The surface this antibody Fv covers on its target, a Toprim domain-containing protein from Pseudomonadota, combines a hydrophobic patch of helix and strand residues with neighbouring loops, one ending in a pair of glutamates. All structures and binding effects here are computed predictions, not measurements.

Target: MVAKVTDARTASSLTLQITELSPTGEKLRRRLLAGYPKRGGVIRLWPDDAVTQGLAIGEGIETSLSVAHIFQPAWAAVDAGNLAALPVLPGIEALVIFADNDPAGINAARASARRWRDAERNVRIVAPRRHNDFNDVITEERTDAAA

Starting binder: VH: QVQLVQSGAEVKKPGSSVKVSCKASGGTFSSLVISWVRQAPGQGLEWMGWIIVVYDLENYAQKFQGRVIITADESSNTAYMELNSLKSEDTAVYYCAKLKILLTRKGGPRYSLYLDIWGQGTMVTVSS VL: DIVLTQTPLSLPVSLGDQASISCRSSQSVPYGLIANDVHWYLQKPGQSPKLLIYKTSKRYSGVPDRFSGSGSGTDFTLKISRVEAEDLGVYFCSQTGPNMRTTFGAGTKLELK

Modelled complex:
Amino acid sequence: MVAKVTDARTASSLTLQITELSPTGEKLRRRLLAGYPKRGGVIRLWPDDAVTQGLAIGEGIETSLSVAHIFQPAWAAVDAGNLAALPVLPGIEALVIFADNDPAGINAARASARRWRDAERNVRIVAPRRHNDFNDVITEERTDAAA
Amino acid sequence: QVQLVQSGAEVKKPGSSVKVSCKASGGTFSSLVISWVRQAPGQGLEWMGWIIVVYDLENYAQKFQGRVIITADESSNTAYMELNSLKSEDTAVYYCAKLKILLTRKGGPRYSLYLDIWGQGTMVTVSS
Amino acid sequence: DIVLTQTPLSLPVSLGDQASISCRSSQSVPYGLIANDVHWYLQKPGQSPKLLIYKTSKRYSGVPDRFSGSGSGTDFTLKISRVEAEDLGVYFCSQTGPNMRTTFGAGTKLELK
Repeated sequence: MVAKVTDARTASSLTLQITELSPTGEKLRRRLLAGYPKRGGVIRLWPDDAVTQGLAIGEGIETSLSVAHIFQPAWAAVDAGNLAALPVLPGIEALVIFADNDPAGINAARASARRWRDAERNVRIVAPRRHNDFNDVITEERTDAAA
Repeated sequence: QVQLVQSGAEVKKPGSSVKVSCKASGGTFSSLVISWVRQAPGQGLEWMGWIIVVYDLENYAQKFQGRVIITADESSNTAYMELNSLKSEDTAVYYCAKLKILLTRKGGPRYSLYLDIWGQGTMVTVSS
Repeated sequence: DIVLTQTPLSLPVSLGDQASISCRSSQSVPYGLIANDVHWYLQKPGQSPKLLIYKTSKRYSGVPDRFSGSGSGTDFTLKISRVEAEDLGVYFCSQTGPNMRTTFGAGTKLELK
């Protein structure tokens, strides 16, 4: 899986994120294209013209893909560092942050929410109450019924 | 598998509130999405909103925004729907139902969303 | 939101008849990976709705094979090959799309002539 990292303010191309997956969809390895900075970047799972006043954003592409298939429009922040540094974007009045339920994820979400709230935007941090996440809500249809 | 059992019928006056409960059993409550649907006498089905239990995240139909509050209590495996500022036109049977999110990977990933398990319904009558 | 139009609203039948119910959507659903599906529910008198057909054509557990669903795009159909007494009630089509928002058709009452 290859995802384009673009500047959060300008949509200019910054780098690529490469996620190597097993045949069952498990993450094996994640890397960024060498020599290209990620700072200030997001992955635009939905284009700018689908984003009006509201936006959902996950910390990483895995969390963001889990929610973006159902919740729209949505972006991914690349990692906790970029989530924490997410700039306040013009025209977006409501932000929903889907945080990972770990200290780094929660701290990154709080840092971003503080900045956005200081700019008088509505921000909601959403994190799973348990160690499970939205993937536990999804049922996968079996392909091996003949076995 | 999952069963949804709702609270009993209620008679309410205009301007009051009602809170209907929906107790889940036979599954993992935190993995549920609970939708609320109502049906006025002789009428069709009207979606009110949902809650994703694991996130404690709710969403409402625009018609009910500001009057409905949907919550979940993981300690009792119970979802609640509260409807405020009741009017006579809110007289209806209120259902909770489980929203199934089914991922089919064959032919490329696709998500199908439907209500697979329904509670028995709760009659709420609003009369002066 | 998507509007679902069911026809007919009332369908009088004799037992053993074939019955056909139409559901037309105001637009196709497939935004991203959400499938363009219609689901069918049967509400028997005095009961809650029950899932009958999901993913347009799949019978839910315990549903007899006289029920079949079909359709694509904006046009969907439920058929009953030979109506039995237990099939009487109100049939609703439904879609759930982006942000898990659900819509229902107005319902089709299957009743004896």

Numbering runs sequentially along each chain. Each variant is compared with the parent, the best design so far.

Heavy-chain Leu57 lies against the target's Phe98, Arg124 and Val126, heavy-chain Ile101 against its Ile70 and Ile138, and light-chain Tyr31 grazes its Gln72. What happens with heavy-chain L57G/I101T plus light-chain Y31D?

Result: Predicted binding is much weaker, and no reliable pose emerges. Lost hydrophobic bulk is a plausible cause, though no single mutation can be blamed.

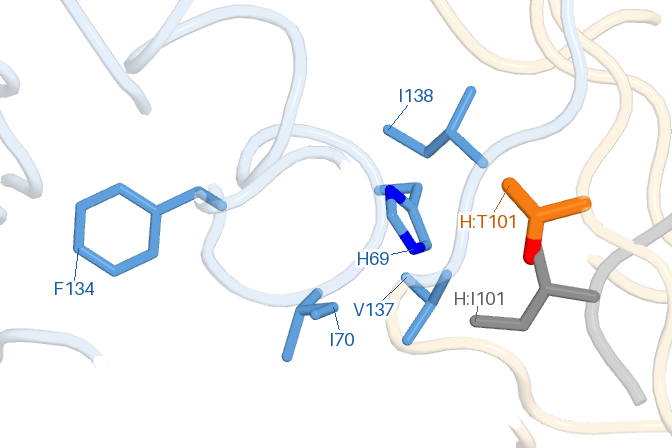
Heavy-chain I101T near target Ile70 and Ile138, with the old side chain gray, the new one orange and target residues blue. The close-ups each come from a single predicted structure, whose polar contacts are dashed; a bond that most other predictions lack is treated as absent in the text.

Heavy-chain Arg105 forms a salt bridge with the target's Glu140. What does R105K do?

Result: Expected affinity is essentially unchanged, and the parent stays. Lysine keeps the bridge, suggesting that either positive side chain serves.

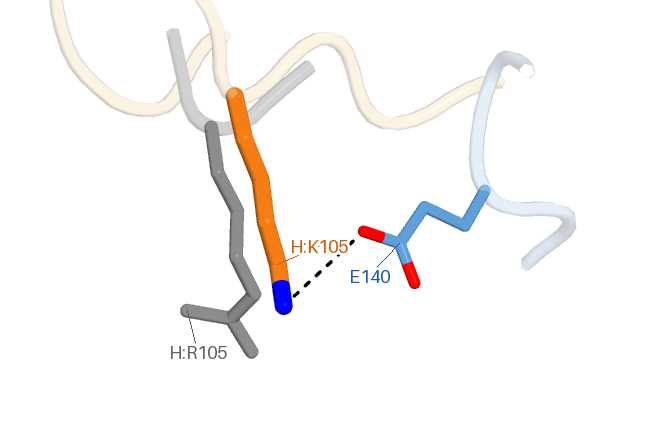
Heavy-chain R105K beside target Glu140.

Heavy-chain Val33 brushes the target's Val137, heavy-chain Tyr55 sits among its Phe98, Val126, Ala127, Pro128 and Phe134, and light-chain Pro98 meets its Gln72. How does heavy-chain V33E/Y55F with light-chain P98V fare?

Result: The combination is expected to reduce affinity. Without a dependable pose, contacts cannot explain why.

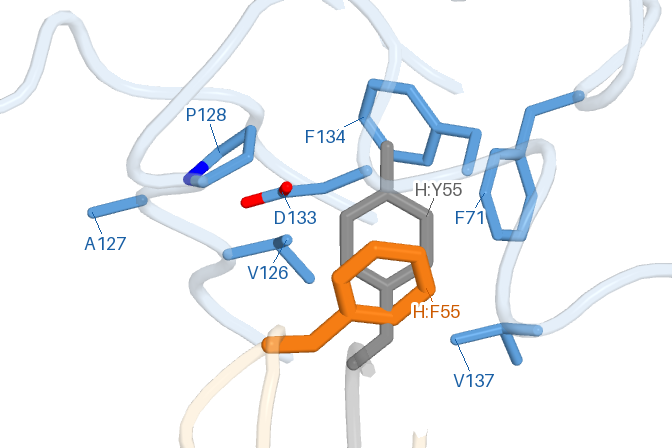
Heavy-chain Y55F near target Val126, Pro128 and Phe134.

What about heavy-chain Y55F alone, removing only the hydroxyl from the ring in that hydrophobic patch?

Result: Predicted binding is stronger, and this variant becomes the parent. The ring trades the target's Ala127 for Val67, and heavy-chain Leu57 reaches its Val96, although hydrogen bonds to target Arg129 and Asn132 disappear. The patch probably prefers a wholly nonpolar ring. The previous loss therefore seems to involve V33E, P98V or both.

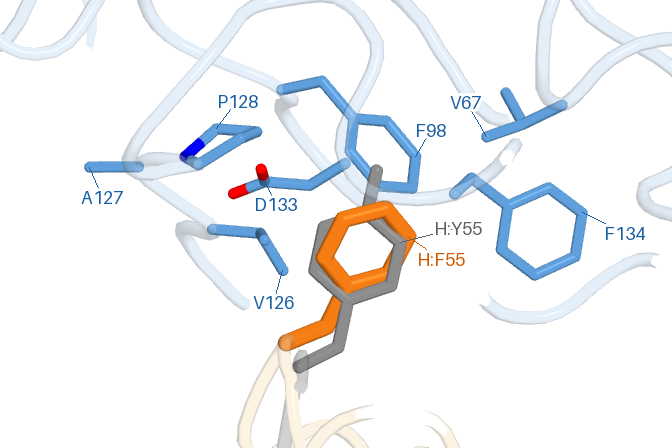
Heavy-chain Y55F among target Val67, Phe98, Val126 and Phe134.

Heavy-chain Ile101 rests on the target's Ile138, and its backbone hydrogen-bonds to that of Thr139. What follows from I101Q?

Result: Predicted affinity falls sharply, with no trustworthy pose. A polar amide probably suits these nonpolar surroundings poorly, which would also fit the earlier variant containing threonine here.

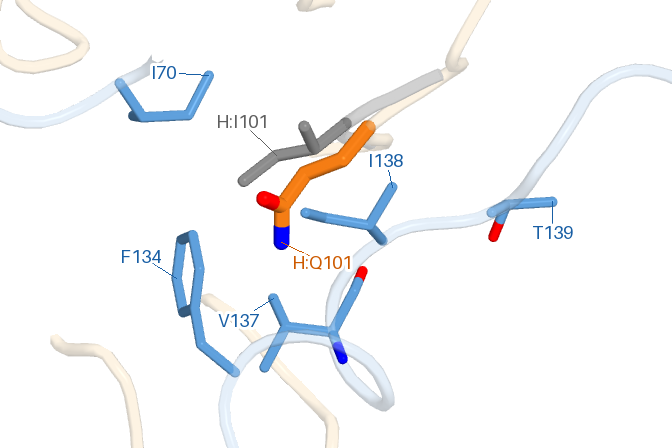
Heavy-chain I101Q, laid onto the parent's pose, near target Ile70, Ile138 and Thr139.

Heavy-chain Tyr111 touches the target's His69, Ile70 and Ile138. Light-chain Tyr31 now touches target Trp46, and light-chain Asn99 hydrogen-bonds to the backbone of target Ile70 and Gln72. Where does heavy-chain Y111F with light-chain Y31N/N99I lead?

Result: Binding is predicted to weaken. Phe111 loses Ile70, and neither new light-chain residue holds a steady contact. Any of these losses could be responsible.

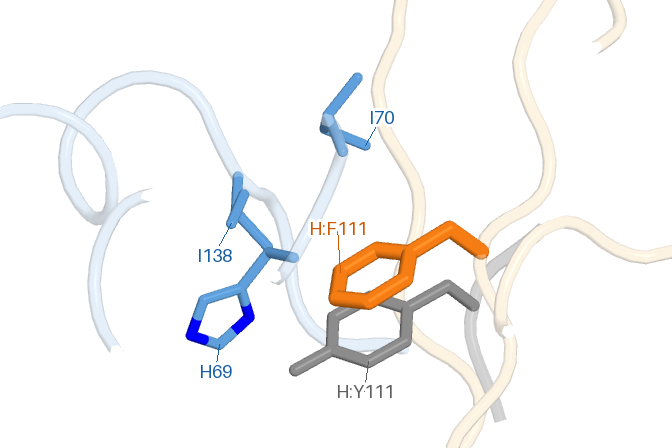
Heavy-chain Y111F beside target His69, Ile70 and Ile138.

Heavy-chain Asp56 makes a backbone hydrogen bond with the target's Arg124. Does lengthening it through D56E matter?

Result: Predicted affinity hardly moves, so the parent is kept. The bond persists, presumably because it does not depend on side-chain length.

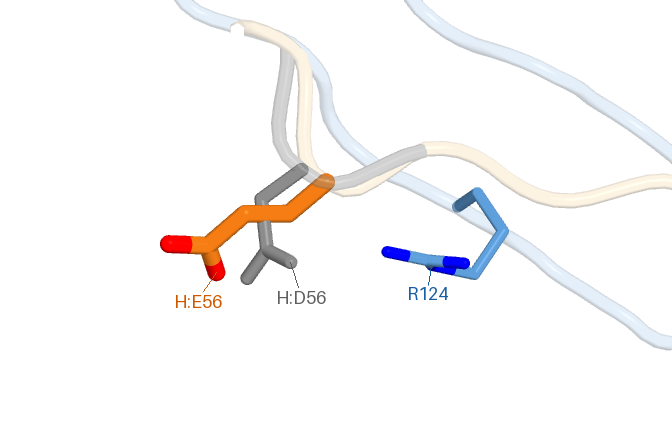
Heavy-chain D56E beside target Arg124.

Heavy-chain Phe55 nestles among the target's Val67, Phe98, Val126, Pro128 and Phe134, with acidic Asp133 nearby. What is the effect of F55R?

Result: This mutation is expected to reduce affinity greatly. Arginine gains a salt bridge to Asp133 but gives up Val67 and Phe98. The ion pair apparently cannot repay the loss of a ring from the hydrophobic patch.

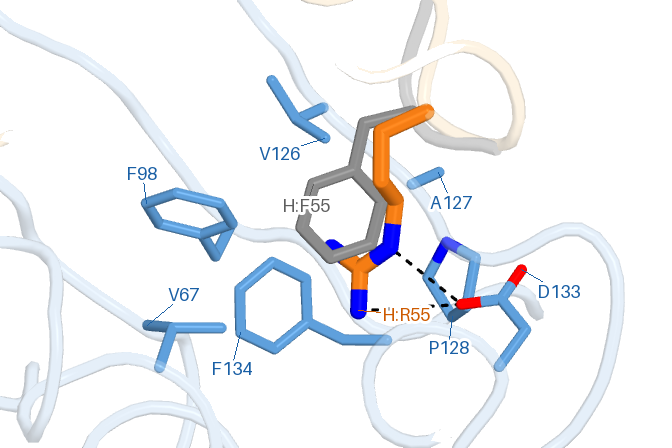
Heavy-chain F55R among target Val67, Phe98, Asp133 and Phe134.

Heavy-chain Ile52 contacts the target's Phe71 and Phe134, heavy-chain Lys100 leans on its Thr139, and light-chain Val38 has no lasting target contact. What comes of heavy-chain I52L/K100N with light-chain V38P?

Result: Together they are expected to enhance affinity, and all three carry forward. Leu52 adds the target's Val137, Asn100 hydrogen-bonds to Thr139, and Pro38 still makes no steady contact. Better packing and the new bond may both help, but the credit cannot be divided.

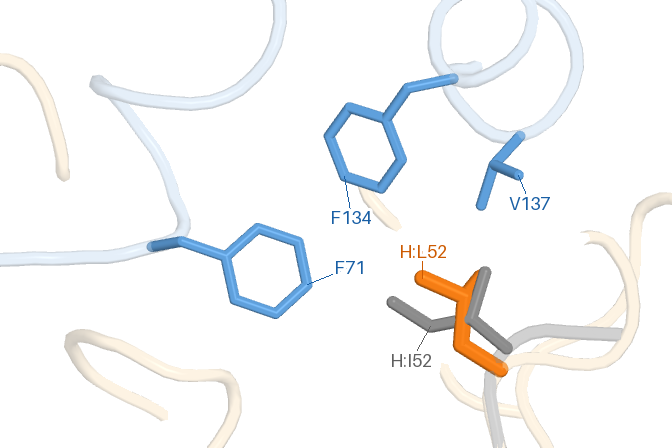
Heavy-chain I52L against target Phe71, Phe134 and Val137.

Heavy-chain Leu52 and Phe55 now share the patch around the target's Phe134, while light-chain Asn99 bonds to its Ile70 and Gln72. What if heavy-chain L52I/F55Y restores the original residues, alongside light-chain N99G?

Result: Predicted binding is far weaker. Ile52 loses Val137, Tyr55 returns a hydroxyl to the patch, and Gly99 keeps the backbone bond to Ile70 but loses Gln72. The Y55F comparison suggests the hydroxyl contributes, while the other shares are unknown.

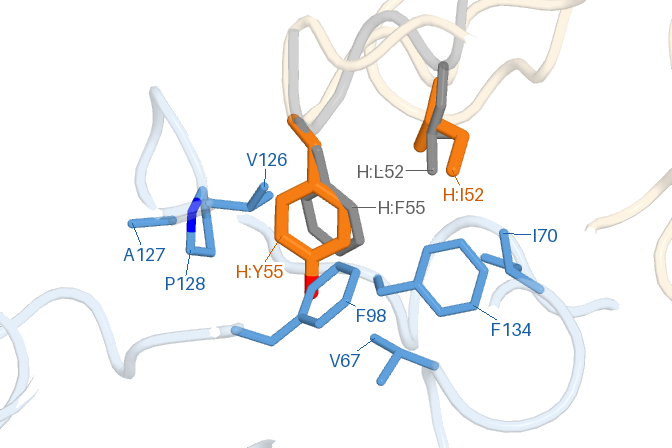
Heavy-chain L52I/F55Y near target Val67, Phe98, Val126 and Phe134.

Light-chain Gly32 makes only glancing contact with the target's Trp46. How does G32Y change things?

Result: Stronger binding is predicted, making this the new parent. Tyr32 lies against Trp46, which light-chain Tyr31 no longer touches, and forms a backbone hydrogen bond with target Gln72. The added ring probably covers the tryptophan more effectively.

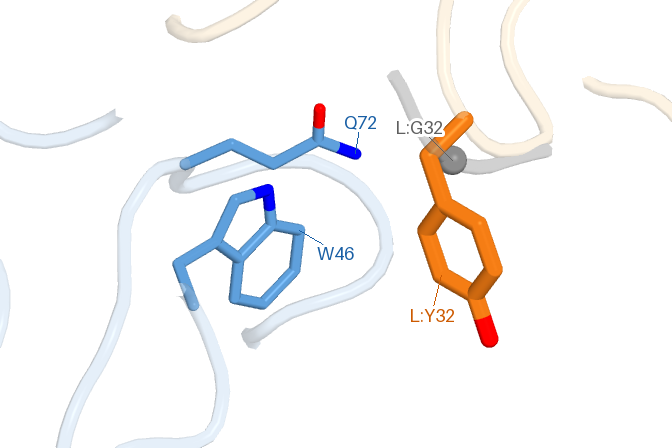
Light-chain G32Y beside target Trp46 and Gln72.

Heavy-chain Val54 rests against the target's Asp133. What happens with V54P?

Result: Expected affinity drops, although proline gains a backbone hydrogen bond with target Arg129 and contact with Val137 in place of Asp133. The contacts do not explain the decline; proline may constrain the loop unfavorably.

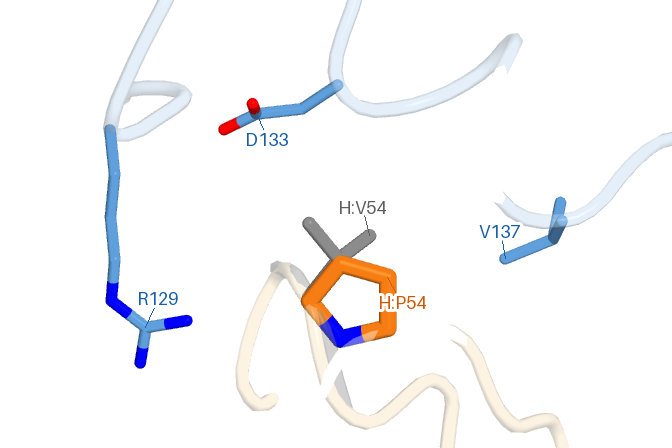
Heavy-chain V54P near target Arg129, Asp133 and Val137.

Heavy-chain Leu57 spans the target's Phe71, Val96, Arg124 and Val126. How does its isomer compare, in L57I?

Result: The swap is expected to reduce affinity. Isoleucine loses Val96 and keeps the rest, so branching closer to the backbone probably fits this surface less well.

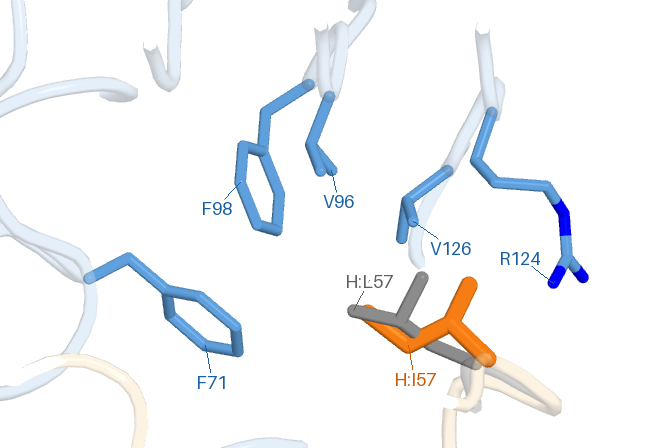
Heavy-chain L57I among target Phe71, Val96, Arg124 and Val126.

Heavy-chain Tyr111 still covers the target's His69, Ile70 and Ile138. What does the larger ring of Y111W bring?

Result: Predicted binding is weaker. Tryptophan keeps the same partners, but light-chain Leu33 loses His69, hinting that the extra bulk displaces a neighbour.

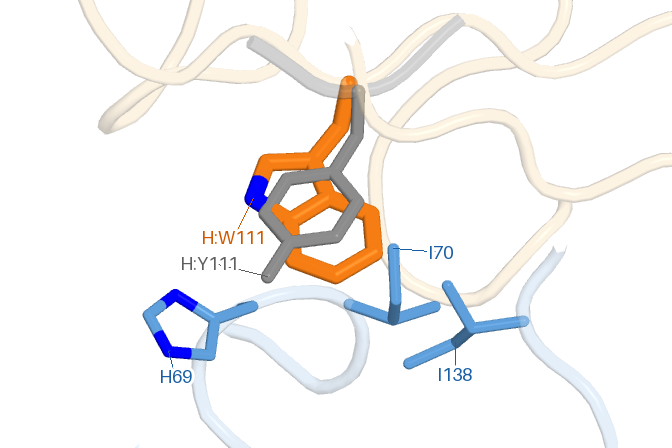
Heavy-chain Y111W beside target His69, Ile70 and Ile138.

The best design overall carries heavy-chain I52L/Y55F/K100N and light-chain G32Y/V38P. Its predicted binding is much stronger than the starting binder's, and its modelled interface is moderately confident.

Final binder: VH: QVQLVQSGAEVKKPGSSVKVSCKASGGTFSSLVISWVRQAPGQGLEWMGWILVVFDLENYAQKFQGRVIITADESSNTAYMELNSLKSEDTAVYYCAKLNILLTRKGGPRYSLYLDIWGQGTMVTVSS VL: DIVLTQTPLSLPVSLGDQASISCRSSQSVPYYLIANDPHWYLQKPGQSPKLLIYKTSKRYSGVPDRFSGSGSGTDFTLKISRVEAEDLGVYFCSQTGPNMRTTFGAGTKLELK

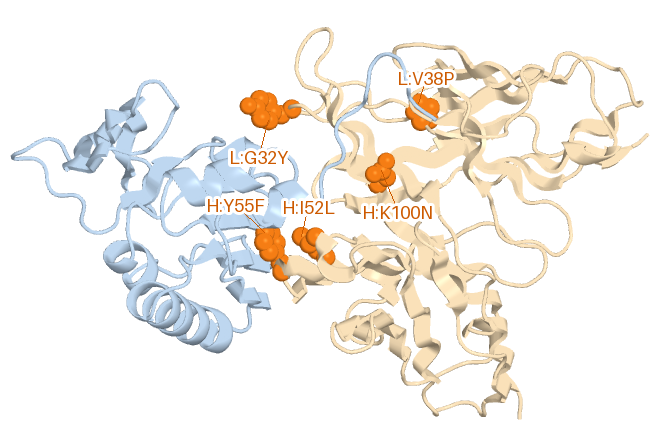
The whole final complex, with the target pale blue, the binder pale orange and side chains that differ from the start as orange spheres.

What, then, does this target want? On its patch around Phe71, Phe98, Val126 and Phe134, the predictions favor nonpolar side chains of the right shape: phenylalanine at heavy-chain 55, leucine at 57 and, less certainly, leucine at 52. Along target Ile138 to Glu141, they favor hydrophobic heavy-chain Ile101, backbone pairing from heavy-chain 101 and 103, and a positive charge at 105. Around target Trp46 and His69 to Gln72, they favor tyrosines at light-chain 32 and heavy-chain 111. Heavy-chain Asn100 and light-chain Asn99 supply hydrogen bonds, though neither was tested alone.

The predictions argue against polar or charged groups at heavy-chain 55 and 101, even for a new salt bridge, and against proline at heavy-chain 54, isoleucine at 57 and tryptophan at 111.